# Designing an antibody Fv against Avibacterium pyruvate kinase

Target, pyruvate kinase from Avibacterium (possibly a single domain): MLAEIPEIAQEEDIATLSDLKIYIVGMKDKIDDPLVQDKIEQLEEEMVASKEPKILILLGEKESDQSKAKVYFGEACDAGSQEGCDKYRELNEKGVK

Starting Fv, numbered sequentially along each chain: VH: EVQLQESGAELMKPGASVKISCKATGYIFTYFYMEWIKQRPGHSLEWIGEIGPGDGKTYYNEKVKGKVTFTADASSNTAYMQLSSLTSEDSAVYYCARENSPLEYWGQGTTLTVSS VL: DIELTQSPATLSVTPGDSVSLSCRASQSFSGELHWYQQKSHESPRLLIKYASTLMSGIPSRFSGSGSGTDFTLSINSVETEDFGVYFCQQSVSLPYTFGGGTKLDIK

Predicted complex (target, then binder):
């Protein structure tokens, strides 16, 4: 799994480490090796801790609790993401707390 | 960087009204709710309510209905809280804080003293 | 309204002691519980959000845990700068509410 990442990066236009991390986590449901799944879960934990805007937006979009989603988008906004700012405002306008 | 600057300390008589201001810098003022919190000496923090400066929506703690009015001026990036019919129970420090649950950014607090 | 009950009200310790501060909610919720520190004459400072997420710049001796109705703030090896009052706060529903506070005092 990890040995295949450089080959995938060569075939995909992955411009940043954050894009690569998002791509790997997105493959989680396609992997049934428990050891690889453990590594992906570890990567997810590191991604949450990073506070990177692209990651915060992904977390917000996948979050089913709209209040938690709003928090992620607000954090992305504070980190300089206009997309985060717009998504945060959108939830505020819907009355999400 | 996000900063909230409140107006200065107030000394008021019972029955008067006062307007406390909170000037915001470092973010898009109209995108985030502004929260107001009261703290009486030796007491815990009490949420008074909030205002959305972009849509003008206000939410008040039921305990303060009729006492408090929130307004906001988008042109000056300033939120206001007016307290009316002051009593000694209104003597407290009043904070503004910017909402993104939880409250990461706080003003420095405005001390209100109501004495006869 | 969701009531938050903090205990103990005062905790007297010597620097180097490890302590736990309790916050109990009147209603169960998944983790919208936040911890603040307030030193004398200062605004509250957010320490931990969502029960367990440590804010940037907060020393790692602080940690949070809990879910449902029982939440805990832990401080390993208290330092002199840690003395002050600690509040929990819920953001599950309006009105937002705070606990009564735990004063961490020098013995």
């Amino acid at each position: 799994m990890l040995a295949e990442i450089p080959e995938i990066a060569q075939e995909e236009d992955i411009a940043t480490l954050s894009d690569l991390k998002i791509y790997i986590v997105g493959m989680k449901d396609k992997i049934d090796d428990p050891l690889v799944q453990d590594k992906i879960e570890q990567l997810e934990e590191e991604m949450v801790a990073s506070k990177e805007p692209k990651i915060l937006i992904l977390l917000g979009e996948k979050e089913s609790d709209q209040s938690k989603a709003k928090v992620y988008f607000g954090e992305a906004c504070d980190a300089g993401s206009q997309e985060g700012c717009d998504k945060y405002r959108e939830l505020n306008e819907k009355g999400v707390k | 960087e996000v900063q909230l600057q409140e107006s200065g300390a107030e000394l008021m008589k019972p029955g008067a009204s006062v307007k406390i201001s909170c000037k915001a810098t470092g973010y898009i003022f109209t995108y985030f709710y502004m929260e107001w919190i009261k703290q009486r000496p030796g007491h815990s923090l009490e949420w008074i309510g909030e205002i959305g400066p972009g849509d003008g929506k206000t939410y008040y703690n039921e305990k303060v209905k009729g006492k408090v009015t929130f307004t906001a001026d988008a042109s000056s990036n300033t939120a206001y809280m007016q307290l009316s019919s002051l009593t000694s129970e209104d003597s407290a420090v009043y904070y503004c804080a910017r909402e993104n649950s939880p409250l990461e950014y706080w003003g420095q607090g405005t001390t209100l003293t109501v004495s006869s | 309204d969701i009531e938050l009950t903090q205990s103990p009200a005062t905790l007297s310790v010597t620097p180097g002691d490890s302590v736990s501060l309790s916050c109990r909610a009147s209603q169960s919720f998944s983790g919208e519980l936040h911890w603040y520190q307030q030193k004398s004459h200062e605004s509250p400072r957010l320490l931990i959000k969502y029960a367990s997420t440590l804010m940037s710049g907060i020393p790692s001796r602080f940690s949070g845990s809990g879910s449902g109705t029982d939440f805990t703030l832990s401080i390993n090896s208290v330092e002199t700068e840690d003395f002050g009052v600690y509040f929990c706060q819920q953001s599950v529903s309006l009105p937002y509410t705070f606990g009564g506070g735990t004063k961490l005092d020098i013995k």

All structures and effects on binding described here came from computational prediction, not laboratory measurement.

## Round 1: heavy-chain E50R+Y59T

Heavy-chain E50 formed a salt bridge with target K97, while Y59 had no consistent contact. Predicted affinity was lower than for the starting design, which remained the incumbent. The variant could not be placed reliably, possibly because arginine replaced an attraction to K97 with repulsion.

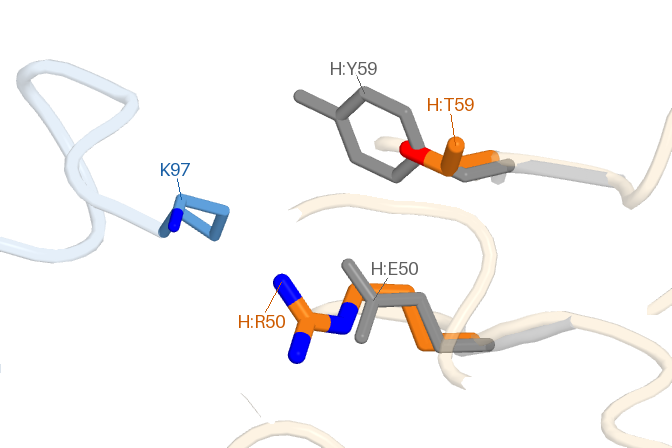
Heavy-chain E50R+Y59T near target K97, with old side chains gray, new ones orange and target residues blue. The close-ups each come from a single predicted structure, whose polar contacts are dashed; the text counts only contacts that most of the models share.

## Round 2: heavy-chain F32Y+N100H

Heavy-chain F32 rested against target G74, C77 and Y88; N100 lay against G74 and hydrogen-bonded to the V71 backbone. The pair underperformed in silico and was dropped. No dependable binding mode emerged. Both replacements were larger, and either might have crowded the helix around target G74.

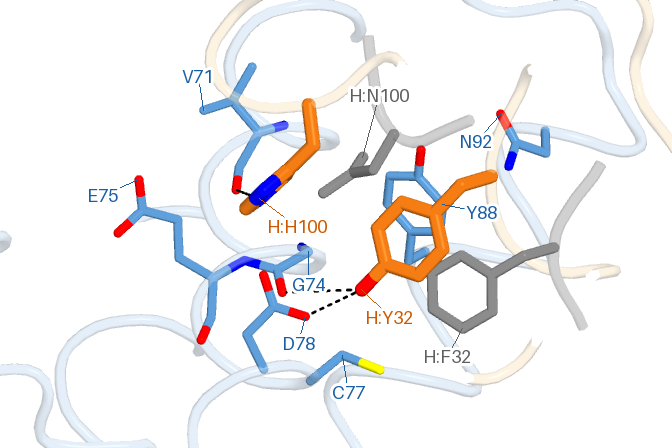
Heavy-chain F32Y+N100H with target V71, G74, C77 and Y88.

## Round 3: heavy-chain Y31S+Y33D

Heavy-chain Y31 covered target C85 and R89 and made a backbone hydrogen bond to N92, which Y33 also touched. The modelled interaction got stronger, making this the incumbent.

Heavy-chain S31 only grazed the target, while D33 hydrogen-bonded to target N92. An acid plausibly suited this spot near target R89 and K97, although neither mutation was tested alone. Elsewhere, heavy-chain E99 lost its salt bridge to target K70, and heavy-chain D55 neared the like-charged target E93. Light-chain K49 was no longer close to target K51.

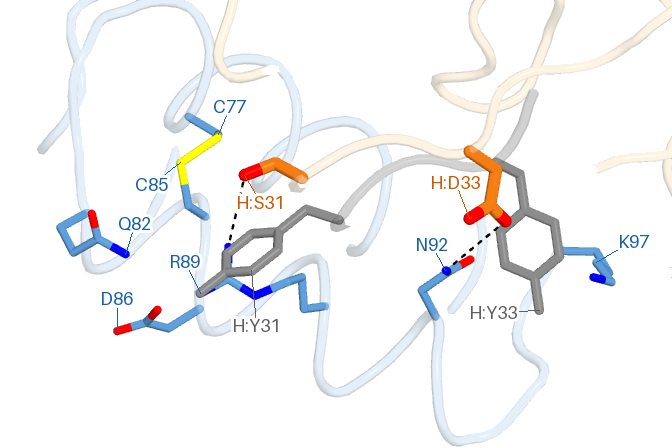
Heavy-chain Y31S+Y33D with target C85, R89, N92 and K97.

## Round 4: heavy-chain E104D

Heavy-chain E104, in CDR-H3, had no lasting contact with the target. Shortening it was predicted to be beneficial, and D104 was carried forward.

Its own contact did not explain the gain, since it sat near another acid, target D78. However, heavy-chain N100 acquired a hydrogen bond to D78, suggesting an indirect adjustment of the loop. Light-chain L94 lost contact with target K97.

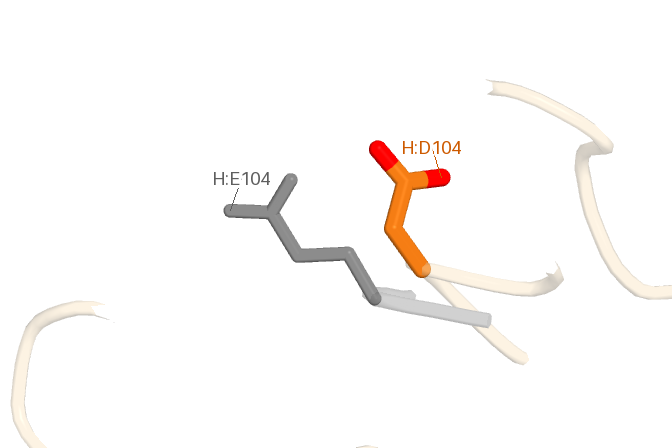
Heavy-chain E104D, with no target residue near enough to draw.

## Round 5: heavy-chain S31Y+E50W

In the incumbent, heavy-chain S31 touched target C85 and made a backbone hydrogen bond to R89, while E50 no longer had a steady partner. Predicted affinity was essentially unchanged, and neither mutation was kept.

Heavy-chain Y31 spread over target C85, D86 and R89, hydrogen-bonding to D86, and W50 leaned on target K97. Heavy-chain F32 lost contact with target G74. The added contacts may have been offset by costs elsewhere.

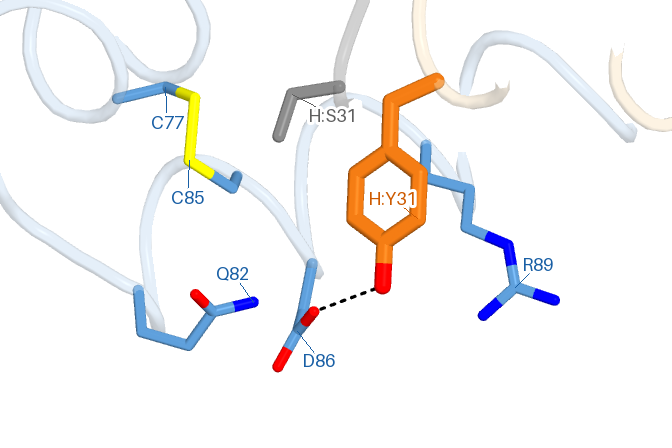
Heavy-chain S31Y with target C85, D86 and R89.

## Round 6: heavy-chain D55Q+N100I

Heavy-chain D55 sat near the acidic target E93, and N100 touched target G74 while hydrogen-bonding to D78. The modelled interaction became much weaker, so the incumbent stood.

Heavy-chain Q55 made no regular contact. I100 still met target G74 but could not hydrogen-bond to D78, a loss that may have outweighed any relief of repulsion. Heavy-chain I28 also left target C85.

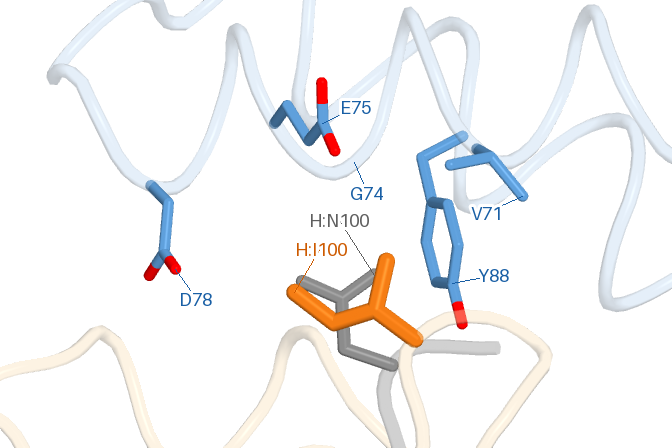
Heavy-chain N100I with target G74, E75 and D78.

## Round 7: heavy-chain S31G + light-chain Y50S

Heavy-chain S31 contacted target C85 and R89, and light-chain Y50 lay against target V71 and K97. The combination was predicted to be neutral and was not adopted.

Heavy-chain G31 kept the backbone hydrogen bond to target R89, which needed no side chain, whereas light-chain S50 fell out of contact. Heavy-chain I28 gained target G80, but polar links to target E75, D78 and Y88 disappeared. The contacts did not explain why these losses were tolerated.

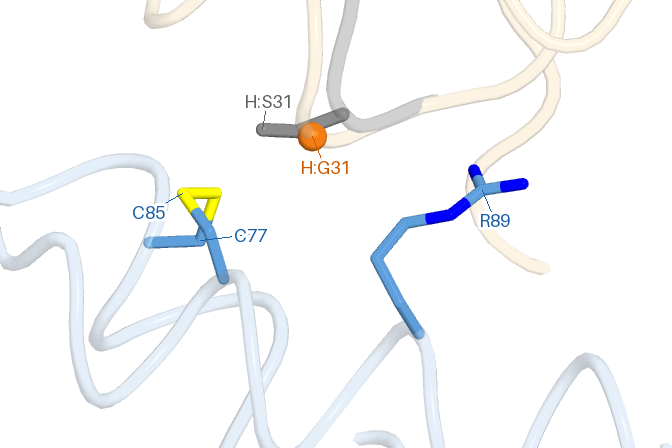
Heavy-chain S31G with target C77, C85 and R89.

## Round 8: heavy-chain F32K+R98N

Heavy-chain F32 sat on target G74, C77 and Y88, and R98 formed a salt bridge with target D78. Predicted affinity fell sharply, and the pair was discarded. The variant had no trustworthy placement. Putting a charge on a largely nonpolar patch and removing a salt bridge were both plausible causes.

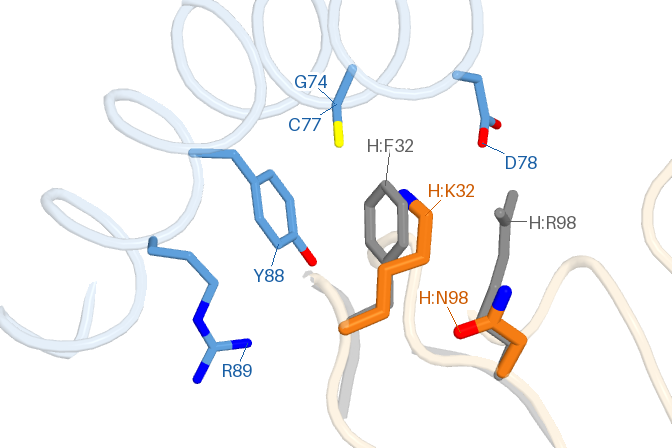
Heavy-chain F32K+R98N overlaid on the incumbent's pose, with target G74, C77, D78 and Y88.

## Round 9: heavy-chain F32Y+D33Y

Beside heavy-chain F32 and its patch of target G74, C77 and Y88, D33 formed a salt bridge with target R89 and a hydrogen bond with N92. The two tyrosines were predicted to be strongly deleterious and were rejected. Their contacts could not be assigned reliably; the lost acid, the added hydroxyl at heavy-chain position 32, or both could have been responsible.

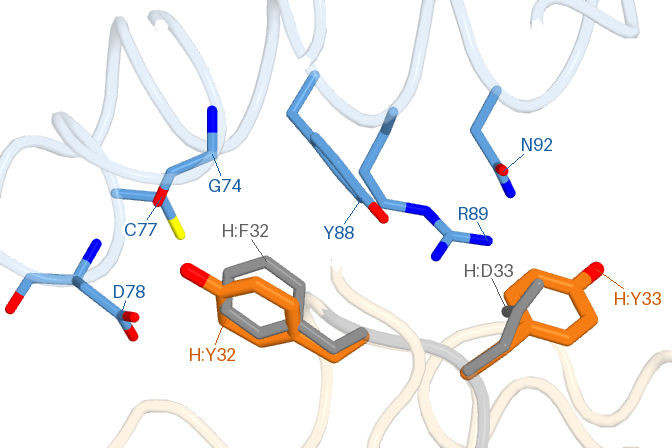
Heavy-chain F32Y+D33Y superimposed on the incumbent's pose, with target C77, Y88, R89 and N92.

## Round 10: heavy-chain F32Y

This mutation added only a hydroxyl to the ring lying against target G74, C77 and Y88. The variant underperformed badly in silico, and phenylalanine stayed.

Again the binding mode was uncertain. The site probably lacked room or a hydrogen-bonding partner for the hydroxyl, so F32Y could also have contributed to the setbacks in rounds 2 and 9.

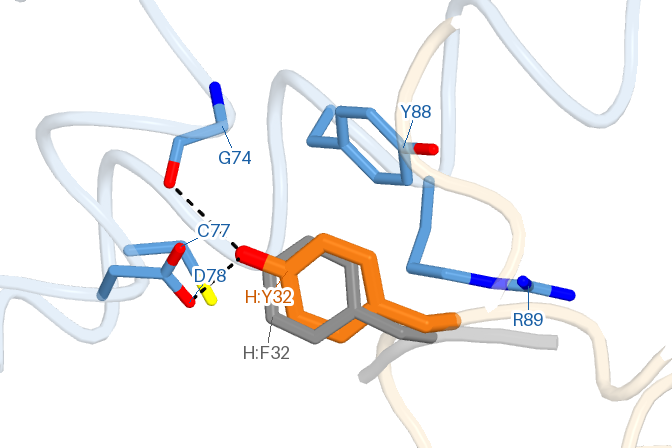
Heavy-chain F32Y with target G74, C77 and Y88.

## Round 11: heavy-chain S31E+S101R

Heavy-chain S31 met target C85 and R89, while S101 brushed target K70, V71 and Y88. Predicted affinity was far lower, leaving the incumbent in place. No convincing complex was obtained. Heavy-chain E31 might have been repelled by target D86, and R101 might have been too bulky or too positive beside target K70.

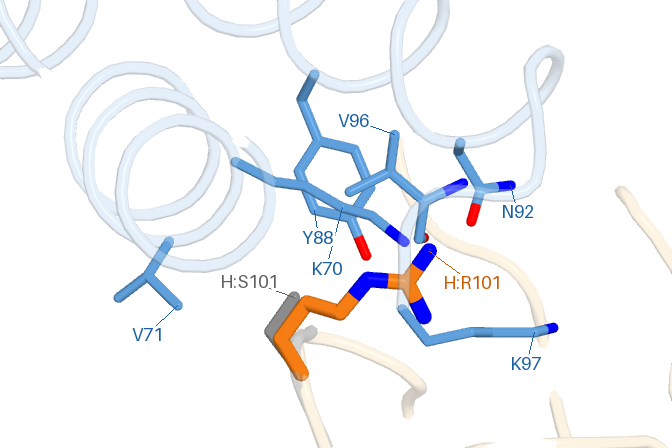
Heavy-chain S101R laid onto the incumbent's pose, with target K70, V71 and Y88.

## Round 12: heavy-chain N100F

Heavy-chain N100 touched target G74 and hydrogen-bonded to D78. Phenylalanine greatly weakened the modelled interaction and was not retained.

The ring reached target V71, G74, E75 and Y88 but offered D78 no hydrogen bond. Heavy-chain E99 lost its backbone bond to target Y88, and light-chain K49 its salt bridge to target E75. Broader packing apparently could not replace this polar network.

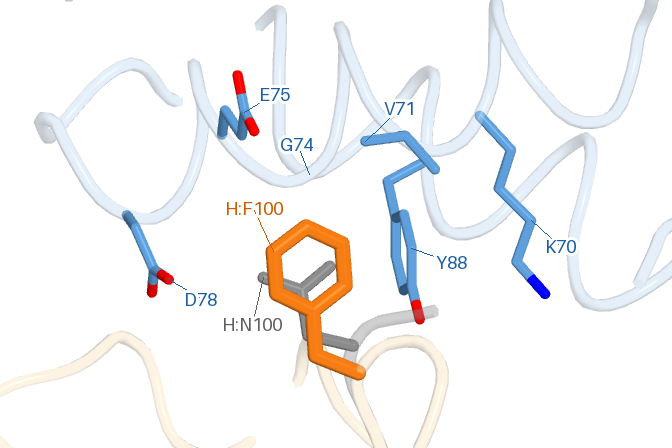
Heavy-chain N100F with target V71, G74, E75, D78 and Y88.

## Round 13: heavy-chain D33Y + light-chain S91N

Heavy-chain D33 engaged target R89 and N92, and light-chain S91 skimmed target K97. Together the mutations were predicted to be deleterious, and both were set aside.

Heavy-chain Y33 merely rested on target N92, and light-chain N91 had no stable contact. Heavy-chain E50 regained its salt bridge to target K97. The result was consistent with a preference for aspartate at heavy-chain position 33, without isolating it.

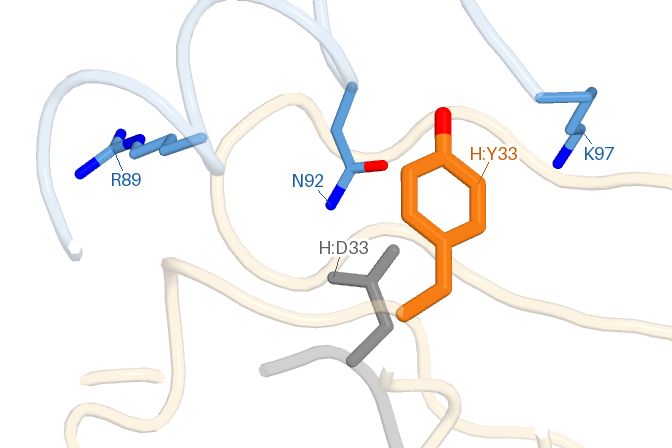
Heavy-chain D33Y with target R89, N92 and K97.

## Round 14: heavy-chain S31Y + light-chain G31D

Heavy-chain S31 contacted target C85 and R89, while light-chain G31 had no persistent partner. This variant outperformed the incumbent in silico and replaced it.

Light-chain D31 formed a salt bridge with target K68. Heavy-chain Y31 covered target C85 and R89 and hydrogen-bonded to D86, and heavy-chain D55 was no longer close to target E93. Since S31Y had been part of a neutral pair in round 5, the new salt bridge was an appealing explanation, but E50W could have masked a benefit there.

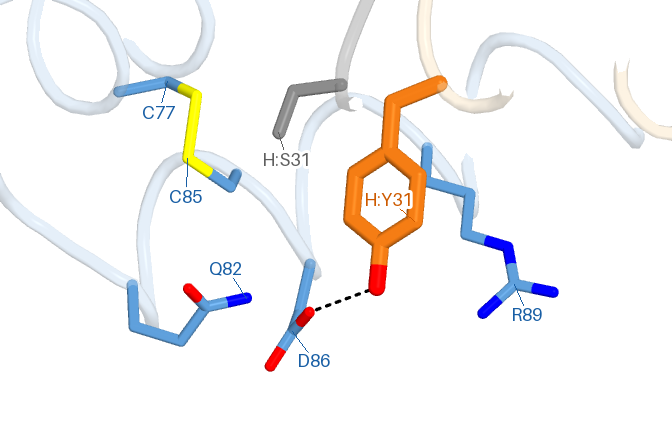
Heavy-chain S31Y with target C85, D86 and R89.

## Round 15: heavy-chain I28L+R98W

Heavy-chain I28 leaned on target C85, and R98 paired with target D78. Predicted affinity dropped steeply, so the incumbent was retained. The variant found no well-defined position. Exchanging a salt bridge for a bulky neutral ring seemed a likelier cause than the conservative leucine, though the two were not separated.

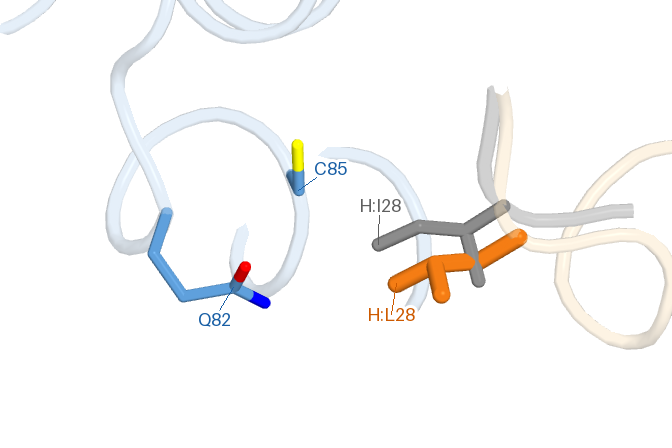
Heavy-chain I28L overlaid on the incumbent's pose, with target Q82 and C85.

## Round 16: heavy-chain D55Y+N100W

Heavy-chain D55 made only glancing contact with target E93, whereas N100 hydrogen-bonded to both target D78 and the G74 backbone. The modelled interaction was much weaker, and the pair was abandoned. Its placement was unreliable. As with phenylalanine, a large ring at heavy-chain position 100 probably disrupted the local hydrogen bonding.

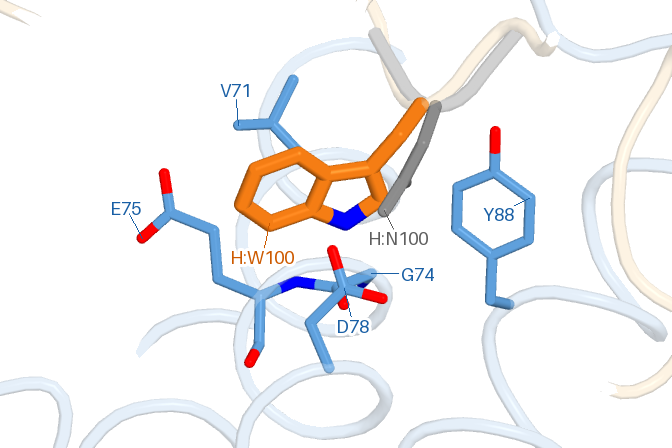
Heavy-chain N100W with target V71, G74, D78 and Y88.

## Round 17: heavy-chain Y31R+D33E

Heavy-chain Y31 contacted target C85, D86 and R89; D33 hydrogen-bonded to target N92 and now formed its salt bridge with K97. The mutations were predicted to be highly deleterious and were not kept. No clear binding geometry resulted. Arginine may have been repelled by target R89, or glutamate may have been too long to preserve aspartate's bonds.

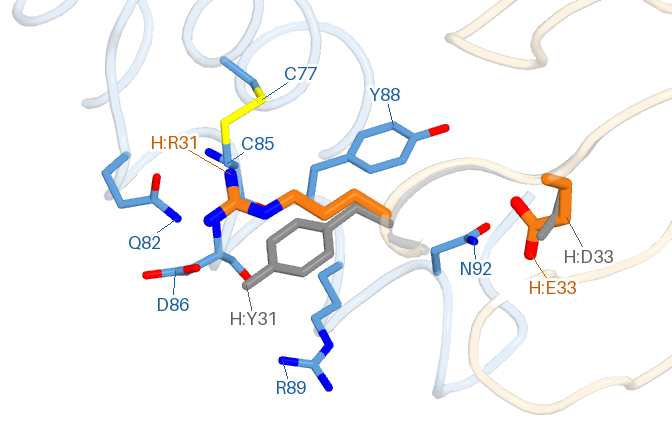
Heavy-chain Y31R+D33E placed on the incumbent's pose, with target C85, D86, R89 and N92.

## Round 18: light-chain D31K+K49I

Light-chain D31 and the framework residue K49 formed salt bridges with target K68 and E75, respectively. The variant fell far behind the incumbent in silico and was rejected. It could not be positioned with confidence, plausibly because both charge pairs were removed and a lysine now faced target K68.

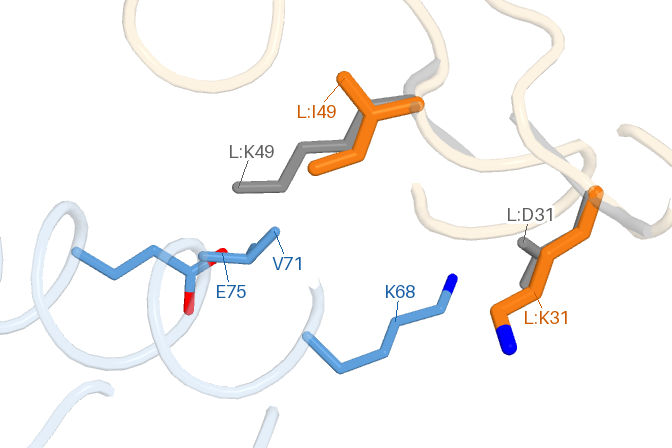
Light-chain D31K+K49I superimposed on the incumbent's pose, with target K68, V71 and E75.

## Final design and target preferences

The best design came from round 14: VH: EVQLQESGAELMKPGASVKISCKATGYIFTYFDMEWIKQRPGHSLEWIGEIGPGDGKTYYNEKVKGKVTFTADASSNTAYMQLSSLTSEDSAVYYCARENSPLDYWGQGTTLTVSS VL: DIELTQSPATLSVTPGDSVSLSCRASQSFSDELHWYQQKSHESPRLLIKYASTLMSGIPSRFSGSGSGTDFTLSINSVETEDFGVYFCQQSVSLPYTFGGGTKLDIK

It carried heavy-chain Y33D+E104D and light-chain G31D, with heavy-chain position 31 restored to tyrosine. Its predicted affinity was far higher than at the start, although confidence in the modelled interface was only moderate.

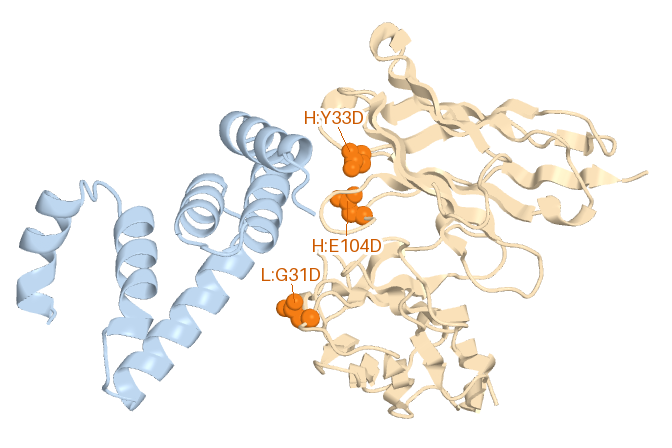
The final complex, with the target pale blue, the binder pale orange and side chains differing from the start as orange spheres.

The predictions favored phenylalanine at heavy-chain position 32, against target C77 and Y88, and a small, hydrogen-bonding asparagine at heavy-chain position 100, beside target G74 and D78. Single mutations supported both, along with aspartate over glutamate at heavy-chain position 104.

Paired mutations gave less direct support for complementary charges around that core: heavy-chain R98 for target D78, heavy-chain D33 and E50 near target K97, light-chain D31 for target K68, and light-chain K49 for target E75. Heavy-chain position 31 was more permissive, with tyrosine, serine and glycine all appearing in competitive designs, though both variants with a charge there fared poorly.

The models argued against tyrosine or lysine at heavy-chain position 32, large or hydrophobic replacements for heavy-chain N100, and charge reversals opposite the target's lysines.